Mutating an antibody Fv against Bacillus 3-oxoacyl-ACP synthase

The target is 3-oxoacyl-ACP synthase from Bacillus, possibly a single domain of it: MNNTNMPKGRGMVKWTPFAAMTEQFDGIREIIKEKNKVARPILTSEEIELIENMLLCSLLSEEEVLITYYEDGYLLTNYMTVTDIDPLNCSILCTDAFYNRITLKFMDVVDAK

The starting Fv has heavy (HC) and light (LC) chains, each numbered sequentially: VH: QVQLQESGPGLVKPSETLSLTCTVSGFSVSDYDHHWVRQAPGKGLEWLGVIKTDVTTDYNTPFTSRLTISVDTSKNQFSLKLSSVTAADTAVYYCARADMGILDHWGQGTLVTVSS VL: EIVLTQSPDFQSVTPKEKVTITCRASQSANVFVHWYQQKPDQSPKLLIKHAQKLVSGIPSRFSGSGSGTDFTLTINSLEAEDAATYYCQQRHQLPFTFGQGTKLEIK

All structures and binding effects described here come from computation, not measurement.

1. The starting Fv is the first template. HC K52L replaces a CDR-H2 lysine that rests against target Leu88. This variant is predicted to bind far less strongly than the template. It cannot be placed reliably on the target, so contacts offer no explanation. HC Lys52 stays.

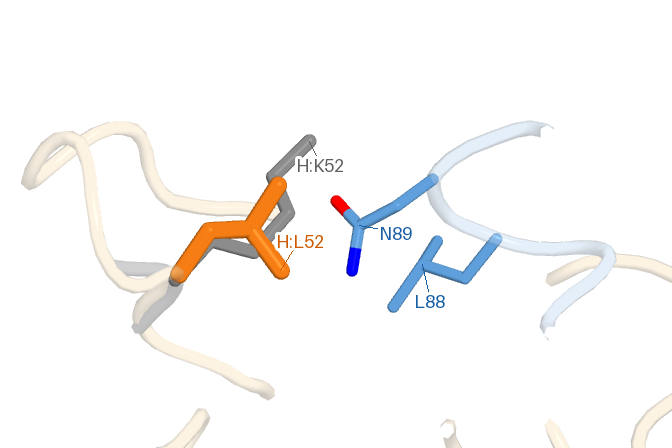
HC K52L overlaid on the template's pose, with the old side chain gray, the new one orange, and target Leu88 and Asn89 blue. Dashes in these pictures mark polar contacts in a single prediction; only those that persist from model to model count as bonds in the text.

2. LC H92L replaces a CDR-L3 histidine that only grazes target Pro87. Predicted binding improves. The leucine sits against Pro87, while HC Lys52 loses its packing with target Leu88. A nonpolar side chain probably suits the proline ring better. This variant becomes the template.

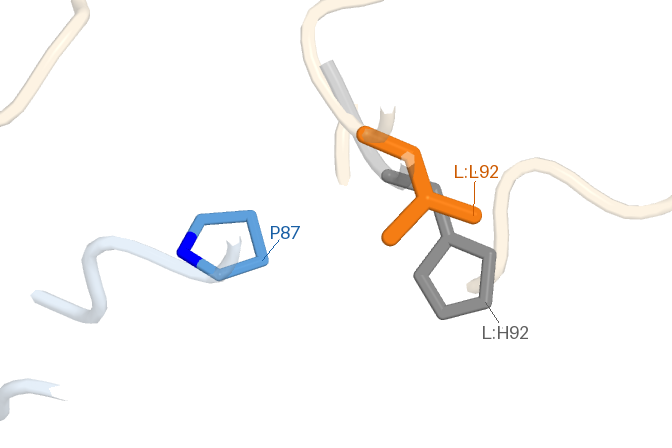
LC H92L beside target Pro87.

3. LC L94F enlarges a CDR-L3 leucine in contact with target Leu88. The variant's computed binding is on par with the template's. Phenylalanine meets the same residue, and LC Lys53 gains a salt bridge to target Glu62. The extra bulk appears to add little and is not kept.

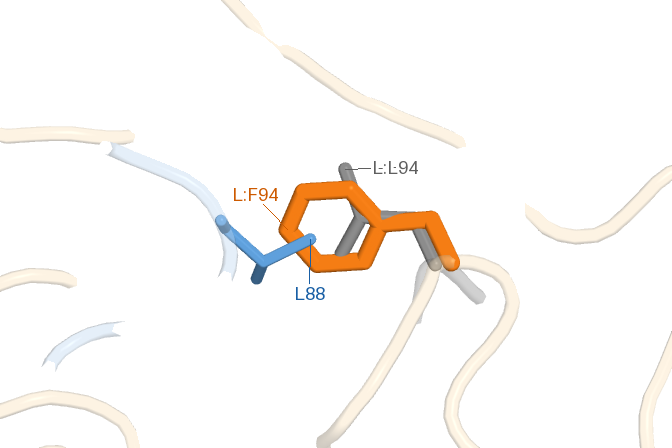
LC L94F beside target Leu88.

4. HC I102K/LC Q52F changes a CDR-H3 isoleucine that brushes target Asp84 and a CDR-L2 glutamine lying against target Leu60. Modelled binding goes down. The lysine forms a salt bridge with Asp84, and the phenylalanine, LC Val31 and LC Lys53 all meet Leu60. However, HC Met100 loses target Ile92, and LC His50 stops packing against Asp84. These losses may outweigh the gains, though neither mutation can be blamed alone. Both are dropped.

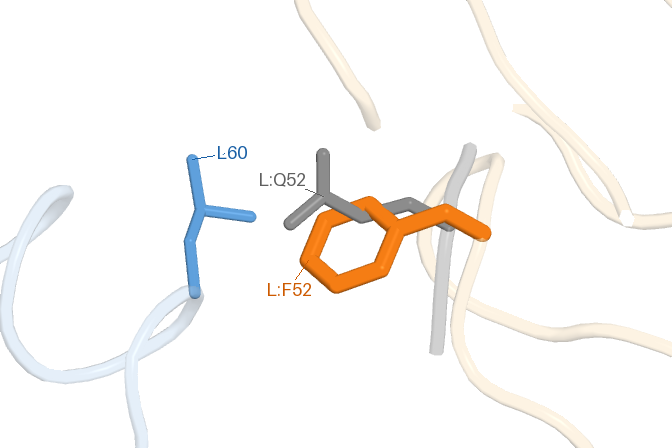
LC Q52F beside target Leu60.

5. LC R91N replaces a CDR-L3 arginine that makes a salt bridge to target Asp84 and a hydrogen bond to the backbone of target Ile85. It seems from the prediction that this variant binds far more strongly. Asparagine gives up both bonds and lies against target Pro87. LC His50 moves from Asp84 to Ile85, LC Val31 reaches target Leu60, and LC Gln52 hydrogen-bonds to that leucine's backbone. The shorter side chain may let the light chain settle against the target's strand and helix. This variant becomes the template.

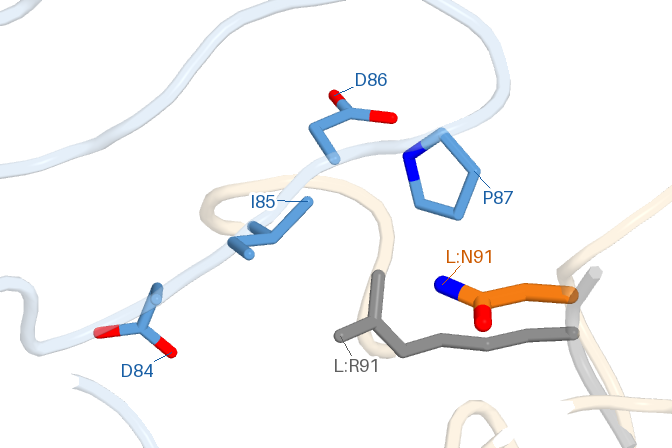
LC R91N with target Asp84, Ile85, Asp86 and Pro87.

6. LC L94I exchanges the leucine touching target Leu88 for its isomer. Predicted binding holds. Isoleucine keeps the contact, as phenylalanine does, suggesting that several hydrophobic shapes serve here. The template is unchanged.

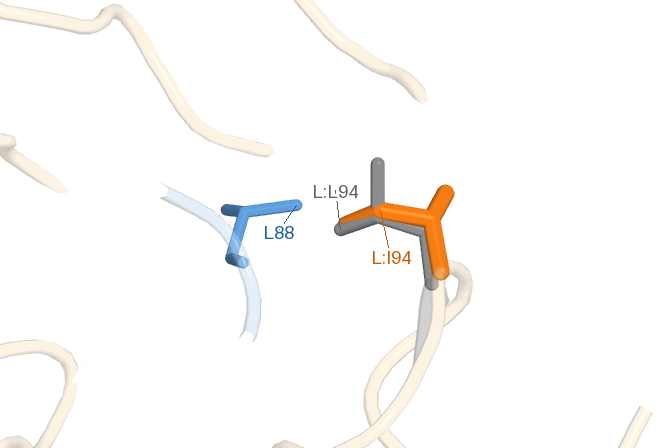
LC L94I beside target Leu88.

7. HC M100H/LC F32L alters a CDR-H3 methionine spanning target Asp84, Asp86, Ser91, Ile92 and Leu93, and a CDR-L1 phenylalanine covering target Ile85 and Pro87. The variant's computed binding is weaker than the template's. Histidine retains only Leu93 and adds a hydrogen bond to target Thr103, while leucine retains only Pro87. Reduced packing over the target's strands is a likely cause, but each mutation's share is unknown. Neither is kept.

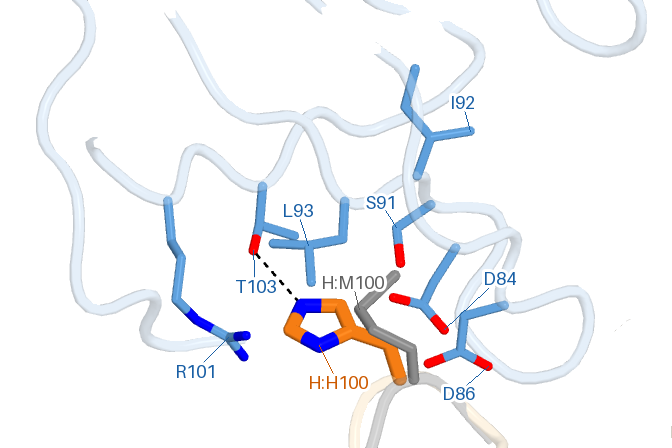
HC M100H with target residues including Asp84, Asp86, Ile92, Leu93 and Thr103.

8. HC G101Q/LC F32I changes a CDR-H3 glycine whose backbone hydrogen-bonds to target Asp86, along with the phenylalanine on target Ile85 and Pro87. Modelled binding goes down sharply. Glutamine hydrogen-bonds to Asp86 and touches target Leu88, and isoleucine keeps both of the ring's partners. Elsewhere, HC Met100 trades target Ser91 for Ile85, and LC Asn91 leaves Pro87. The added side chain may disturb CDR-H3, although the pair does not isolate that effect. Both are dropped.

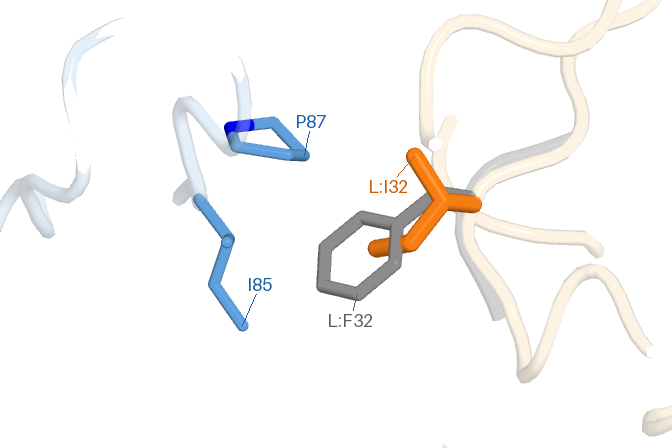
LC F32I beside target Ile85 and Pro87, with the template overlaid on the variant's pose.

9. HC G101R alters only the glycine bonded to target Asp86. This variant is expected to bind far less strongly. Arginine forms a salt bridge with Asp86, but the backbone hydrogen bond disappears, HC Asp33 loses its bond to target Asn89, and HC Met100 loses target Ser91. The loop probably depends on glycine's small size or backbone freedom, which a complementary charge cannot replace. Glycine stays.

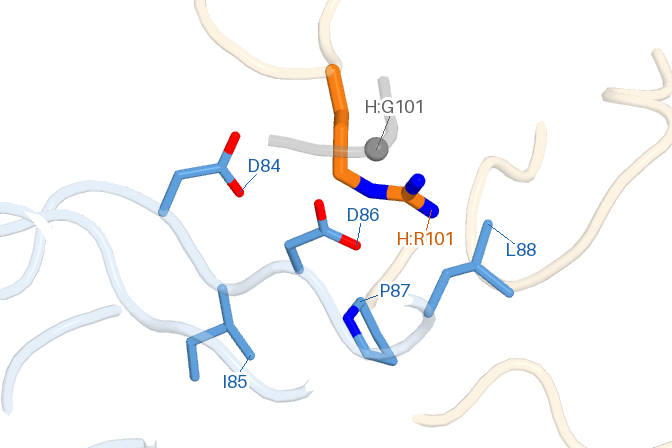
HC G101R with target residues Asp84 through Leu88.

10. HC K52W/LC F96L replaces the lysine that now only skims target Leu88 and Asn89, and a CDR-L3 phenylalanine set against Leu88. Predicted binding improves. Tryptophan spreads across target Arg10, Leu88 and Asn89, while the new leucine scarcely reaches Leu88. Either broader coverage of these loops or relief of crowding near Leu88 could be responsible. Both mutations enter the template.

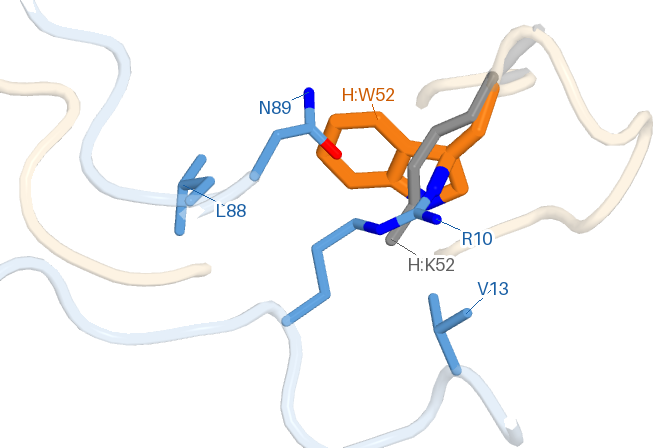
HC K52W with target Arg10, Val13, Leu88 and Asn89, the template overlaid on the variant's pose.

11. LC L96T puts a small polar residue in place of the leucine that grazes target Leu88. The variant's computed binding matches the template's. Threonine makes no lasting contact, which suggests that this position need not touch the target. Leucine is retained.

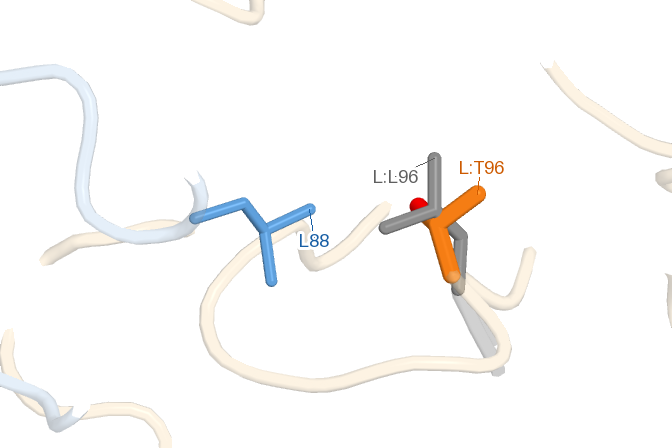
LC L96T near target Leu88.

12. LC F32W enlarges the ring over target Ile85 and Pro87. Modelled binding goes down. Tryptophan keeps both and reaches Leu56 and Leu59 on the target helix, but LC Lys53 loses its packing and backbone hydrogen bond with Leu59 and its salt bridge with target Glu62. The larger ring seems to gain contacts at a neighbor's expense. Phenylalanine stays.

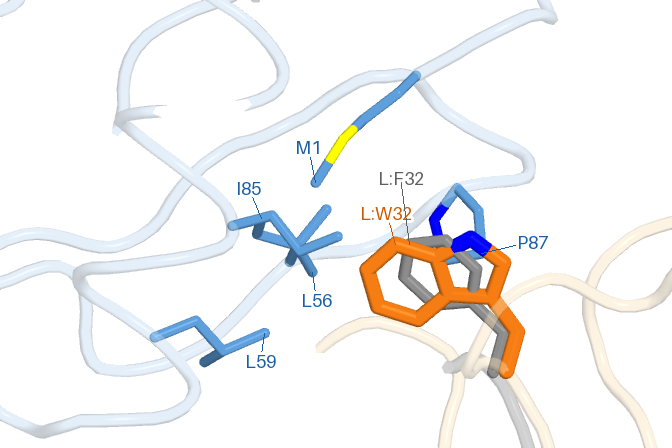
LC F32W with target Met1, Leu56, Leu59, Ile85 and Pro87.

13. LC V31W replaces a CDR-L1 valine resting on target Leu60. This variant is predicted to bind less strongly. Tryptophan keeps Leu60 and adds target Leu56, so the contacts do not account for the decline. Valine is retained.

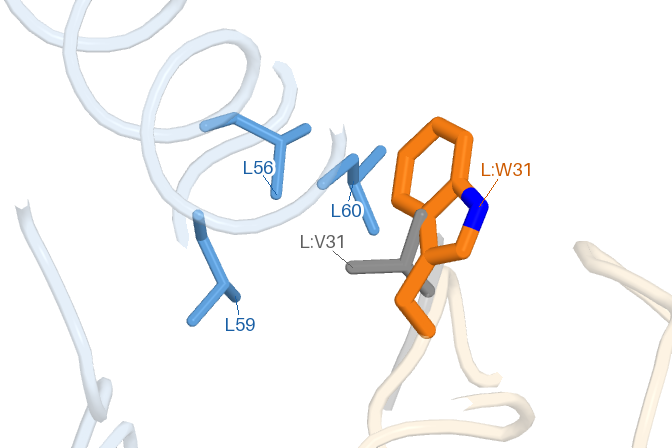
LC V31W with target Leu56, Leu59 and Leu60.

14. HC G101Y/LC N30Y changes the glycine bonded to target Asp86 and a CDR-L1 asparagine touching target Asn5. Predicted binding worsens greatly. No dependable pose emerges, so the new contacts are unknown. The result fits a need for glycine at HC position 101, though the light-chain mutation may contribute. Neither is kept.

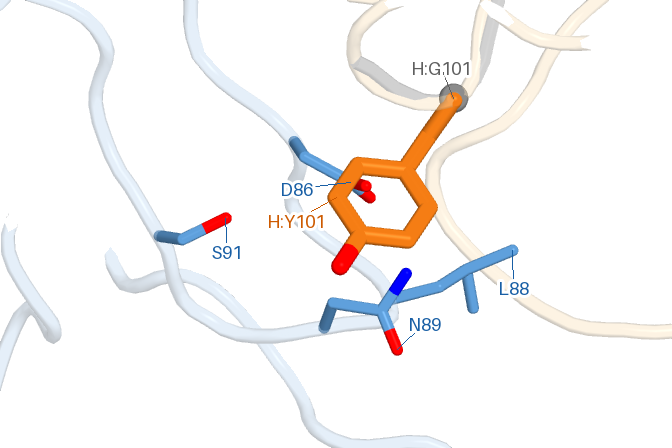
HC G101Y overlaid on the template's pose, with target Asp86, Leu88, Asn89 and Ser91.

15. HC W52K restores lysine in place of the tryptophan covering target Arg10, Leu88 and Asn89. The variant's computed binding is level with the template's. Lysine makes only glancing contact with Asn89, so the tryptophan's packing appears dispensable, and LC F96L may supply much of the gain in variant 10. The template keeps tryptophan.

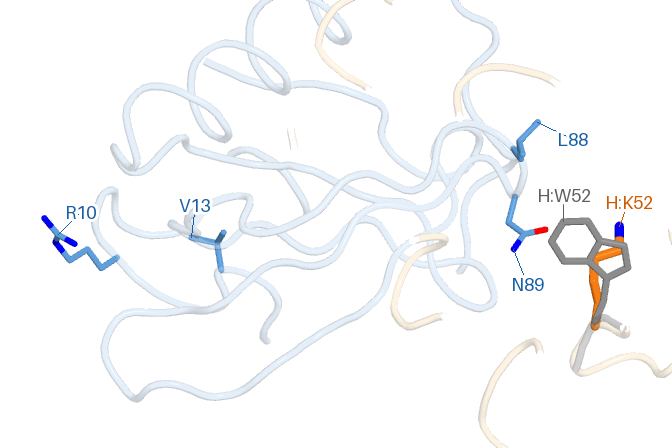
HC W52K with target Arg10, Val13, Leu88 and Asn89.

16. HC T56V swaps a hydroxyl for a methyl group on a CDR-H2 residue that just reaches target Arg10. Modelled binding stays put. Valine has no persistent partner on the target, and the position is probably peripheral. Threonine remains.

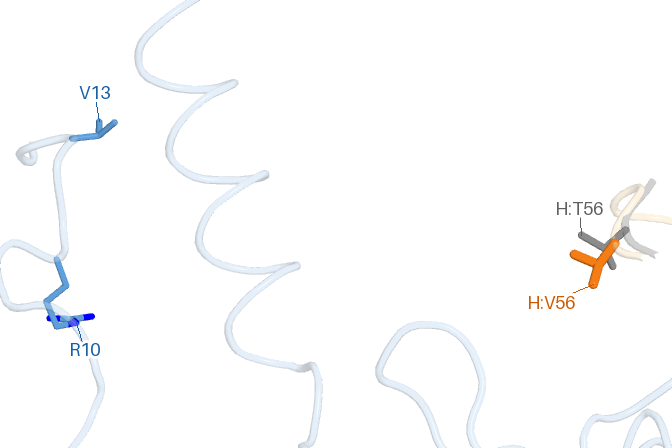
HC T56V near target Arg10 and Val13.

17. HC D33I/G101D replaces a CDR-H1 aspartate that hydrogen-bonds to target Asn89 while lying near the like-charged target Asp86, together with the glycine bonded to Asp86. It seems from the prediction that this variant binds far less strongly. The pose shifts, isoleucine finds no stable contact, and LC Asn91 leaves target Pro87. The new aspartate keeps the backbone bond and touches target Leu88, but puts its own negative charge beside Asp86. Repulsion, crowding and the lost Asn89 bond may all contribute. Both mutations are dropped.

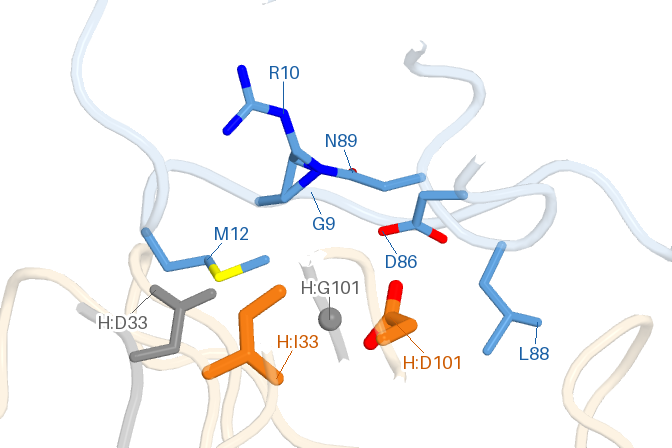
HC D33I/G101D with target residues including Arg10, Asp86, Leu88 and Asn89.

The best design overall is variant 10, which carries HC K52W and LC R91N/H92L/F96L. Its interface is modelled with confidence, and it is predicted to bind far more strongly than the starting Fv.

Its sequence is: VH: QVQLQESGPGLVKPSETLSLTCTVSGFSVSDYDHHWVRQAPGKGLEWLGVIWTDVTTDYNTPFTSRLTISVDTSKNQFSLKLSSVTAADTAVYYCARADMGILDHWGQGTLVTVSS VL: EIVLTQSPDFQSVTPKEKVTITCRASQSANVFVHWYQQKPDQSPKLLIKHAQKLVSGIPSRFSGSGSGTDFTLTINSLEAEDAATYYCQQNLQLPLTFGQGTKLEIK

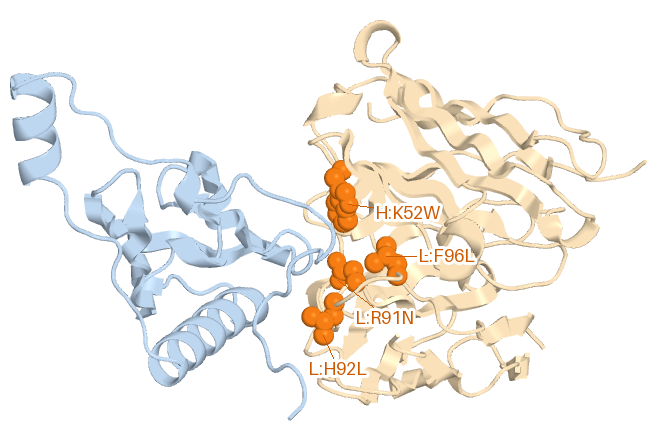
The final complex, with the target pale blue, the binder pale orange, and side chains that differ from the start as orange spheres.

The predictions favor a binder that fits closely over target residues Asp84 to Leu93 and the helix bearing Leu59 and Leu60. In CDR-H3, that means the long, flexible HC Met100 across the strands and HC Gly101 bonding through its backbone to target Asp86. Around target Pro87, they favor the aromatic LC Phe32, the short LC Asn91 and the nonpolar LC Leu92, although the last has no firm contact in the final model. LC Val31, His50, Gln52 and Lys53 hold the helix.

There is more latitude near target Leu88. LC position 94 accepts leucine, isoleucine or phenylalanine, LC position 96 appears to prefer something smaller than phenylalanine, and HC position 52 accepts tryptophan or lysine, whereas leucine fares badly in the starting Fv.

The predictions argue against adding a side chain at HC position 101 or placing tryptophan at LC position 31 or 32. They also give little reason to pursue salt bridges to target Asp84 and Asp86 from the CDR3 loops, where fit appears to matter more than charge pairing.